# Side-chain swaps in a minibinder against an ArsR-type protein

The target is an HTH arsR-type domain-containing protein from *Levilactobacillus*.

Target sequence: MTTRQQAATAFEAAAPLFTVLADPYRQQILLDLGTTAEGRNVNEITEKLALSRPAVSHHLLLLKQAGLVAVTKHGTQNIYTLTLKASIHQIRALMDLLEASCERGNH

Starting binder sequence: GLPFKRVRIVSPKGTEFVYDADAGKVTLEVRGRRYTVDLRKYRVTDRHIALFIGAMFLPVRYFSEDEAERYWHLLANYLFMN

Predicted starting complex, target first:
């Protein structure tokens, strides 16, 4: 498998992550969660957005499924926190492959 | 058609990607220089624009400014200049 093929494969594997990250409301949720180590429940997140609670819950499910937030049950509440380390590592690895494929072909 | 008729994306150092579907062309600004991209030569879609926006969200915030700027150019080249 060539470096170019490796980069394309890695890019397509990351495409679902990038699709989730492209939504401006999901971006706002991630920025807000980035301001707190303790996390937030759905009501706290909803207070900061111009969205219904069901819409926020749907966005949080998509973020959880993409591996961008973690959920801990605390009593009757779900507490959401950022969990970005794996995604950051995946993006760095992809960019290294893109750089290698571009430098080899770009003289 | 595309759901984005006009999209503007700015890199950490102020390089702009501007997409304008009405002209059948895409304007890409790289390091202060503008390029007009012929759509027959490049495949620009809603998916590519969304993927670019999504792919740069974390780098702009968690990578160094120089690193994010470099990655912005790598992604633009990969997605739009095939």

Every structure and binding outcome here comes from prediction, and none has been measured.

## Design 1: Gly54Arg

Relative to the parent (the best design so far, here the starting binder), Gly54Arg greatly weakens the predicted association with the target. Gly54, in the binder's first helix, grazes target Phe18, Leu21 and Ala22. With arginine there, no reliable complex emerges. Glycine lets a helix lie very close to its partner, and a long, charged side chain probably has no room against this nonpolar patch.

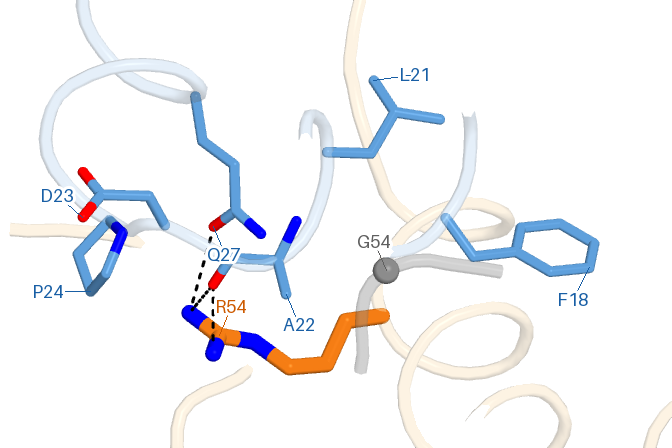
Gly54Arg near target Phe18, Leu21 and Ala22, with the old residue in gray, the new in orange and target residues in blue. Each close-up shows one of several predicted models, with close polar atoms joined by dashes; the discussion ignores those that don't recur across predictions.

## Design 2: Gly54Asn

In silico, Gly54Asn should lower affinity for the target sharply. The light contacts with target Phe18, Leu21 and Ala22 again give way to an uncertain binding mode. Asparagine is neutral and much shorter than arginine, so charge cannot be the whole explanation. Even modest bulk may be too much here.

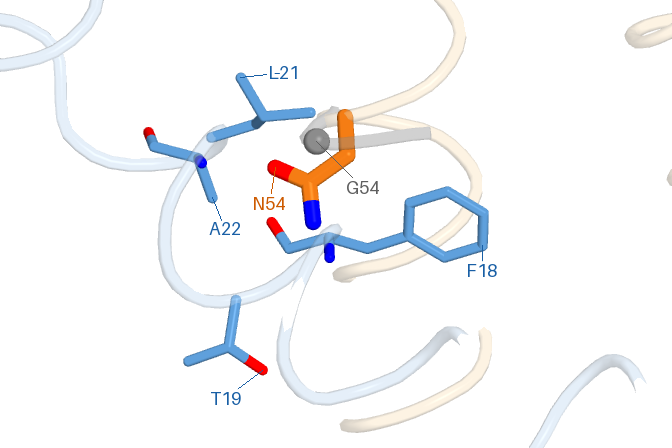
Gly54Asn overlaid on the parent's pose, near target Phe18, Thr19, Leu21 and Ala22.

## Design 3: Leu51Ile, Ala55Leu, Phe57Ile

With Leu51Ile, Ala55Leu and Phe57Ile in place, the binder is predicted to underperform the parent. All three lie in the first helix. Leu51 rests against target Phe11, Ala15 and Phe18, whereas Ile51 only brushes Phe18 and Ala22. Leu55 trades alanine's contact with target Phe18 for Phe11 and Leu94. Ile57 keeps target Gln27 and Leu31 but loses Leu21 and Leu30.

Binder Ile53 also leaves target Ala22, although binder Leu74 gains Met95. The swaps are all hydrophobic, which suggests a problem of shape, but none can be blamed individually.

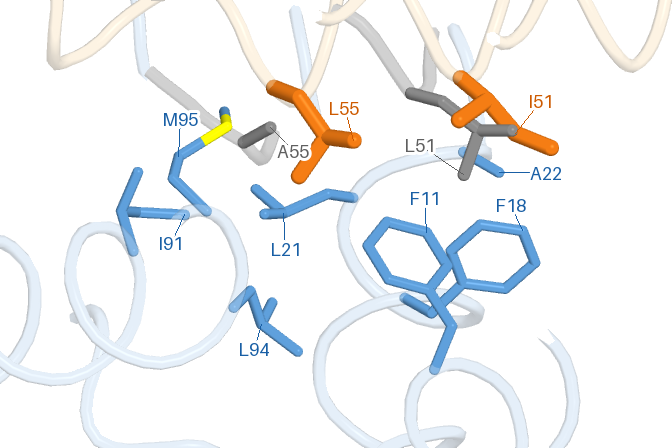
Leu51Ile and Ala55Leu near target Phe11, Phe18, Ala22 and Leu94, with the parent overlaid on the new pose.

## Design 4: Glu29Thr, Tyr35His

Relative to the parent, Glu29Thr with Tyr35His strengthens the modelled association. These positions lie in the binder's third and fourth strands, and neither makes a lasting contact with the target before or after. At the interface, binder Phe57 merely loses target Leu21, so the contacts do not explain the gain. Threonine suits β-strands and might steady the fold, but that is conjecture. Both swaps are carried forward.

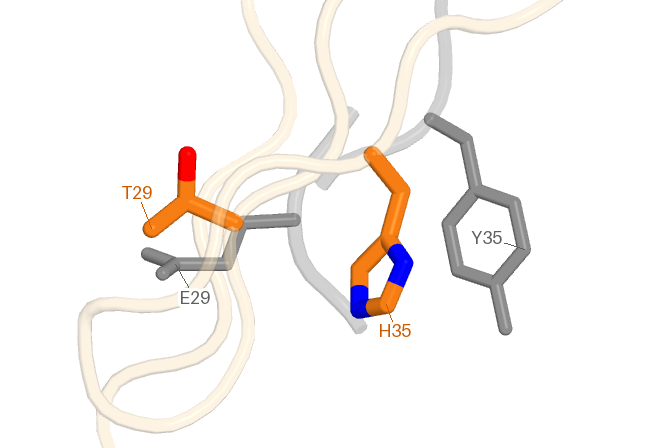
Glu29Thr and Tyr35His, with the parent overlaid on the new pose and no target residue close enough to draw.

## Design 5: Gly54Met, Phe57Trp, Leu79Phe

In silico, Gly54Met, Phe57Trp and Leu79Phe together should lower affinity substantially. Met54 presses against target Phe18, Leu21 and Ala22. Trp57 adds Leu21 to its hold on target Gln27, Leu30 and Leu31, and Phe79, in the second helix, keeps target Phe11.

Elsewhere, however, binder Leu51 loses target Phe11 and Ala15, and binder Tyr62 loses Ile88. The larger side chains may prop the surfaces apart. Met54 is a natural suspect given designs 1 and 2, though it is not tested alone.

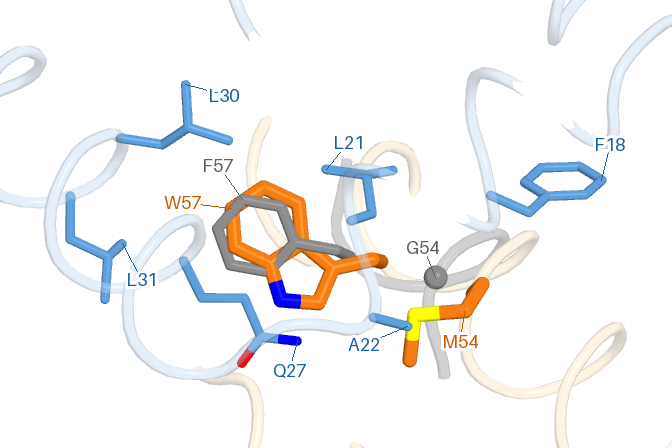
Phe57Trp and Gly54Met among target Phe18, Leu21, Ala22, Gln27, Leu30 and Leu31.

## Design 6: Val7Ile, Phe63Pro, Tyr78Phe

With Val7Ile, Phe63Pro and Tyr78Phe in place, the binder falls far behind the parent in the prediction. No dependable pose remains. In the parent, Val7 in the first strand has no persistent target contact. Phe63, in the loop between the helices, covers target Ile88, Ile91 and Arg92, while Tyr78 in the second helix meets Phe11 and Leu98. Proline removes a ring and constrains the backbone, making it a plausible cause, but the loss of the tyrosine hydroxyl or the strand swap could also matter.

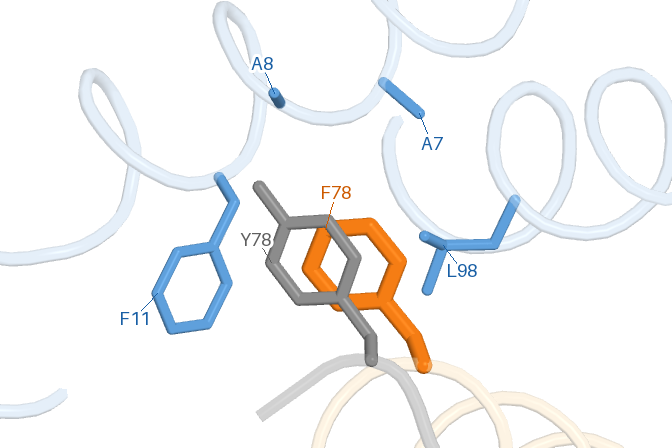
Tyr78Phe beside target Ala7, Ala8, Phe11 and Leu98.

## Design 7: Leu51Ile, Pro59Lys

Relative to the parent, Leu51Ile with Pro59Lys leaves the predicted association about the same. Ile51 keeps target Phe11 and Ala15 and adds Phe18. Lys59, further along the first helix, gives up proline's contact with target Ile91.

Binder Phe4 now reaches target Ala22, Asp23 and Pro24. Meanwhile, binder Phe57 loses Leu30, binder Leu58 loses Leu84, and the salt bridge from binder Glu67 to target Arg92 disappears. Gains and losses may cancel, and the parent stays.

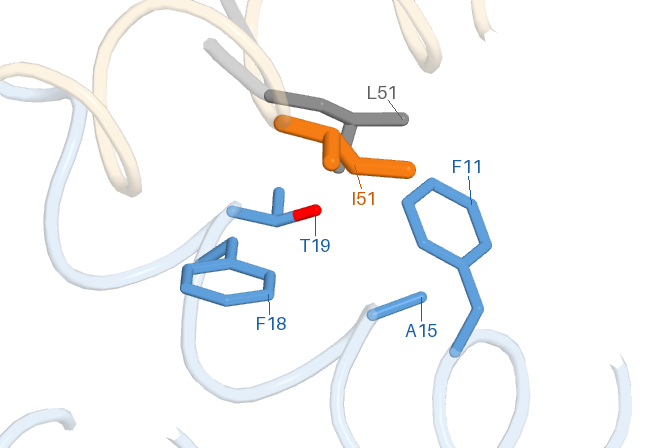
Leu51Ile beside target Phe11, Ala15, Phe18 and Thr19.

## Design 8: Arg47Tyr, Ala55Arg

In silico, Arg47Tyr with Ala55Arg should reduce affinity drastically. The binder can no longer be placed with confidence. In the parent's first helix, Arg47 forms a salt bridge with target Glu12, and Ala55 sits against target Phe18. Tyrosine cannot supply the positive charge, and arginine brings bulk and charge to a nonpolar spot. Either could account for the result.

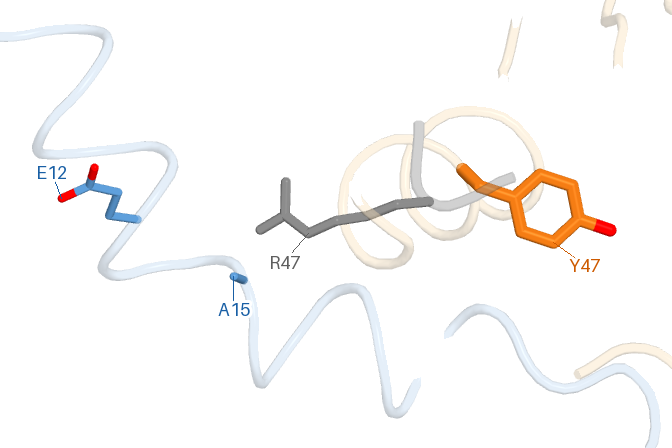
Arg47Tyr near target Glu12 and Ala15.

## Design 9: Arg47Leu, Leu74Gln, Tyr78Arg

With Arg47Leu, Leu74Gln and Tyr78Arg in place, the binder is expected to do much worse than the parent. Its position on the target becomes uncertain. Leucine cannot pair with target Glu12 as Arg47 does. In the second helix, Leu74 lies along target Glu99 and Tyr78 against Phe11 and Leu98. Making both more polar probably spoils a largely hydrophobic face, though the swaps' effects cannot be separated.

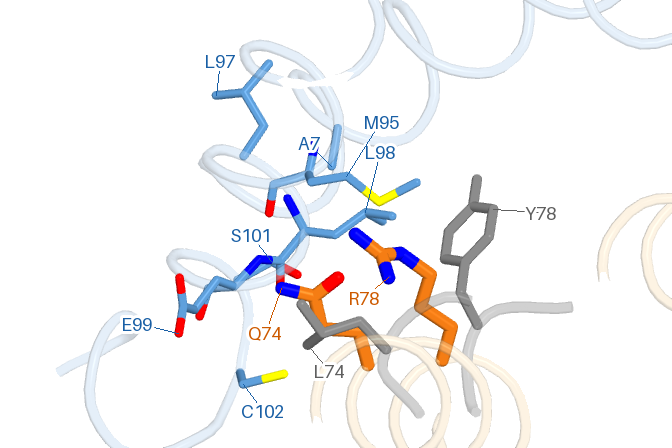
Tyr78Arg and Leu74Gln overlaid on the parent's pose, near target Ala7, Met95, Leu98 and Glu99.

## Design 10: Arg61His, Tyr71Arg, Leu79Val

Relative to the parent, the combination of Arg61His, Tyr71Arg and Leu79Val strengthens the computed association. Each position keeps its target partner: His61 in the first helix has Leu31, while Arg71 and Val79 in the second have Met95 and Phe11, respectively.

The new contacts arise elsewhere. Binder Phe4 settles against target Ala22 and Pro24, and binder Ile9 meets Gln27, although binder Phe63 loses Ile91. A small shift in seating may bring the binder's N-terminal region into play. No swap can be credited alone, and all three pass into the new parent.

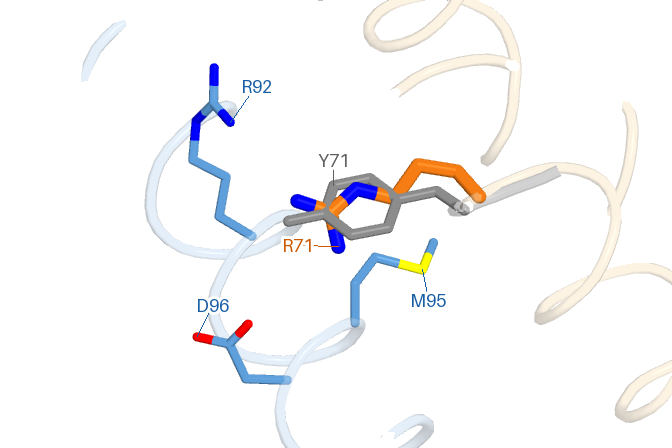
Tyr71Arg near target Arg92, Met95 and Asp96.

## Design 11: Phe4Asn, Phe63Glu

In silico, Phe4Asn and Phe63Glu together should cut affinity steeply. No trustworthy complex forms. Both swaps remove an aromatic ring from a binder loop, Phe4 from target Ala22 and Pro24, and Phe63 from target Arg92. Glutamate might in principle pair with that arginine, but the result suggests that at least one of these sites needs a broad nonpolar surface.

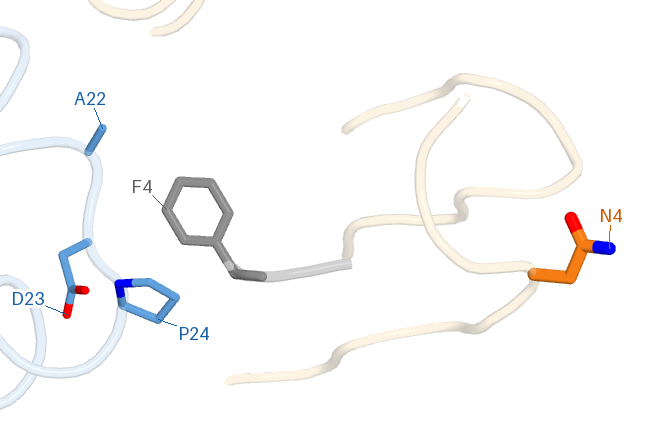
Phe4Asn overlaid on the parent's pose, beside target Ala22, Asp23 and Pro24.

## Design 12: Pro59Asp

With Pro59Asp in place, the binder underperforms the parent in the prediction. Proline touches target Ile91, whereas aspartate finds no stable partner. Binder Leu58 also loses target Ser87, and new contacts from binder Leu51 to Phe18 and binder Phe63 to Ile91 do not compensate.

Lys59 also loses Ile91 in design 7, with no net cost alongside Leu51Ile. The trouble may therefore be aspartate itself, which holds its charge close to the backbone beside a hydrophobic surface.

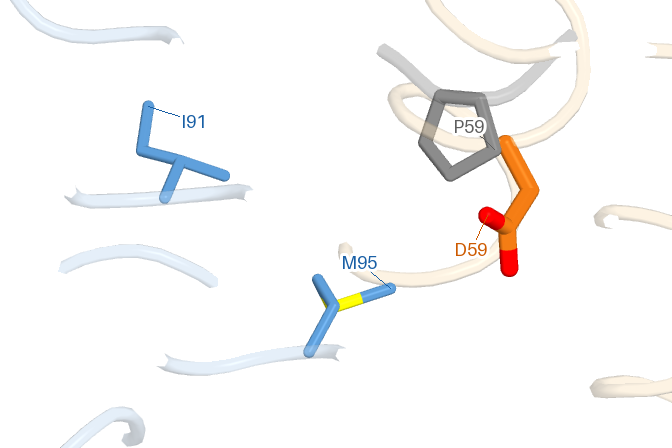
Pro59Asp near target Ile91 and Met95.

## Design 13: Phe57Asn, Tyr62His, Phe63Ile

Relative to the parent, Phe57Asn, Tyr62His and Phe63Ile together severely weaken the predicted association. The binding mode is left unresolved. In the parent, Phe57 spans target Leu21, Gln27, Leu30 and Leu31, Tyr62 meets Leu84, and Phe63 meets Arg92. Each large ring becomes something smaller, and at 57 and 62 more polar too, which probably removes too much nonpolar packing at once.

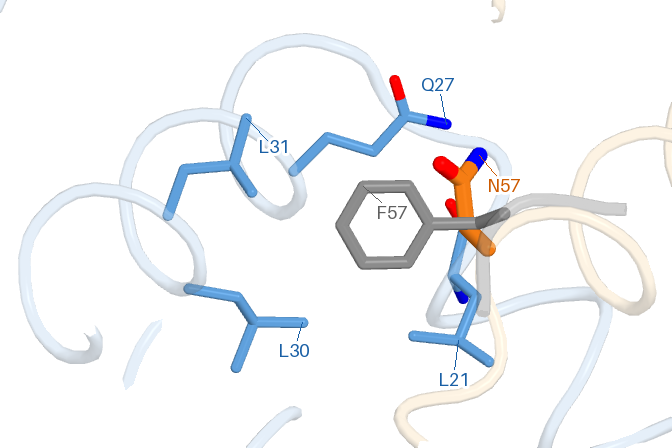
Phe57Asn overlaid on the parent's pose, among target Leu21, Gln27, Leu30 and Leu31.

## Design 14: Leu51Phe

In silico, Leu51Phe should lower affinity for the target. The ring keeps target Phe11 and Ala15 and adds Phe18, and binder Leu75 gains Phe11. However, the salt bridge from binder Arg47, a helical turn away, to target Glu12 is lost. The larger side chain may displace this end of the helix, costing more than the added packing returns.

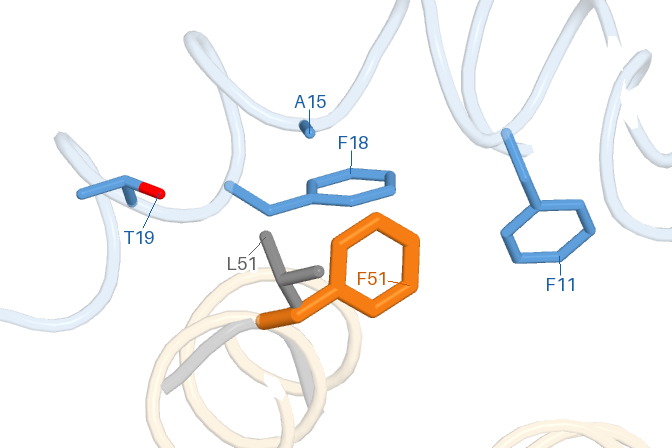
Leu51Phe beside target Phe11, Ala15, Phe18 and Thr19.

## Design 15: Arg71Tyr

With Arg71Tyr in place, the binder is predicted to outperform the parent. The restored tyrosine contacts both target Ile91 and Met95, where arginine reaches only Met95. Binder Leu51 gains target Phe18, Phe63 gains Ile91 and Arg70 gains Met95, while binder Leu58 loses Ser87 and Leu75 loses Met95.

A ring seems to suit this hydrophobic patch better than a flexible, charged chain. Design 10 therefore probably owes its gain to His61, Val79 or both. Tyr71 is carried forward.

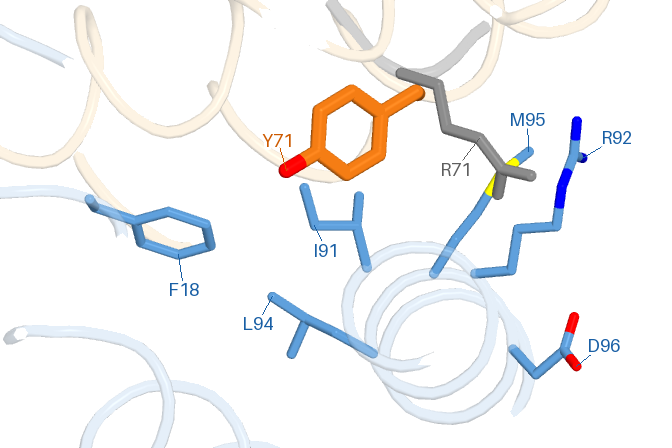
Arg71Tyr near target Phe18, Ile91, Arg92, Leu94 and Met95.

## Design 16: Ile9His, Asn82Glu

Relative to the parent, Ile9His with Asn82Glu makes little difference to the modelled association. In the first strand, His9 only skims target Gln27, which isoleucine contacts firmly. At the binder's C-terminus, Glu82 forms a salt bridge with target Arg4, where asparagine has no regular partner. Binder Leu75 regains target Met95, while binder Arg70 loses it and Tyr78 loses Ala8. An exposed terminal salt bridge may be worth little, or the losses may offset it. Neither swap is kept.

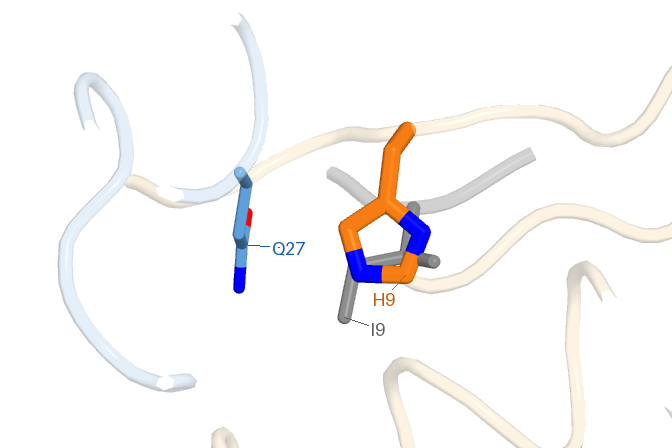
Ile9His beside target Gln27.

## Design 17: Tyr71Phe

In silico, Tyr71Phe should not appreciably alter affinity. Phenylalanine keeps target Ile91 and Met95, and Met95 gains binder Phe63 while losing binder Leu74. This single swap suggests that the ring does the work at position 71 and the hydroxyl adds little. The parent retains tyrosine.

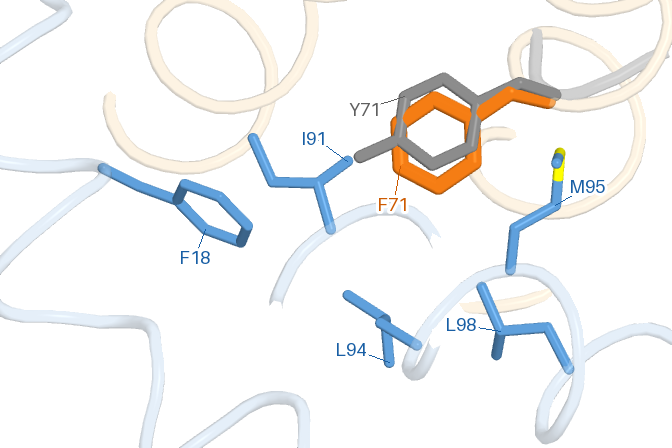
Tyr71Phe among target Phe18, Ile91, Leu94, Met95 and Leu98.

## Design 18: Phe4Tyr, His61Leu, Phe63Trp

With Phe4Tyr, His61Leu and Phe63Trp in place, the binder roughly matches the parent in the prediction. Tyr4 adds target Asp23 to Ala22 and Pro24, Leu61 keeps target Leu31, and Trp63 adds target Met95 to Ile91 and Arg92. Binder Val7 also gains target Pro24, and binder Leu58 gains Ile88. The loops appear to accept larger rings, but the extra contacts bring no clear benefit, and the parent stands.

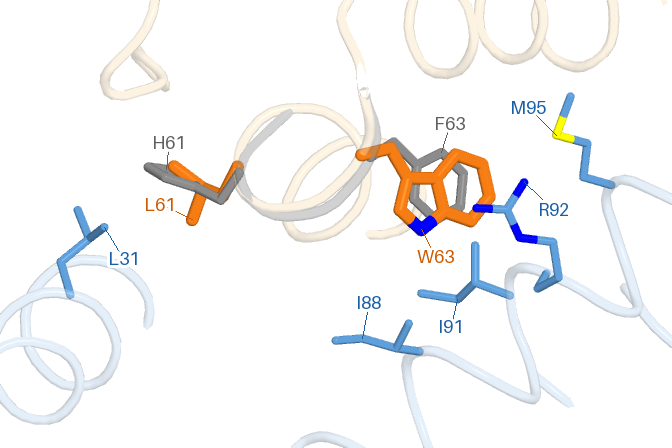
Phe63Trp and His61Leu near target Leu31, Ile88, Ile91, Arg92 and Met95.

## The best design

Design 15 is the best overall, with a confidently modelled interface and much better predicted binding than the starting binder. It carries Glu29Thr, Tyr35His, Arg61His and Leu79Val, with position 71 back to tyrosine.

Final binder sequence: GLPFKRVRIVSPKGTEFVYDADAGKVTLTVRGRRHTVDLRKYRVTDRHIALFIGAMFLPVHYFSEDEAERYWHLLANYVFMN

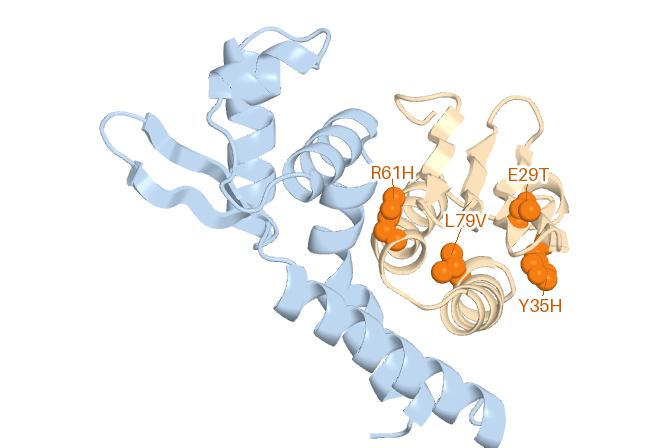
The final complex, with the target in pale blue, the binder in pale orange and side chains that differ from the start as orange spheres.

## What this target wants from a binder

The predictions favor two binder helices laid closely on a mostly hydrophobic surface. In the first, they favor glycine at 54 and probably alanine at 55, both near target Phe18. Position 51 suits a medium aliphatic side chain against target Phe11 and Ala15. Phe57 covers target Leu21, Gln27, Leu30 and Leu31, while Leu58, Pro59 and Tyr62 together cover Leu84, Ile88 and Ile91.

In the second helix, the predictions favor tyrosine or phenylalanine at 71, against target Ile91 and Met95. Binder Leu74, Leu75, Tyr78 and Val79 extend that face to target Leu98 and Phe11. Aromatic rings also appear to suit the binder's loop positions 4 and 63, although the evidence there, as for 57, 62, 74 and 78, comes from combined swaps.

Salt bridges join binder Arg47, Glu67 and Arg70 to target Glu12, Arg92 and Glu99, respectively, and every design that loses the Arg47 bridge is predicted to fare worse. The predictions disfavor a side chain at 54, phenylalanine at 51, aspartate at 59, and replacing several nonpolar contact residues with polar ones. Added contacts alone do not ensure better predicted binding, and swaps away from the interface can help.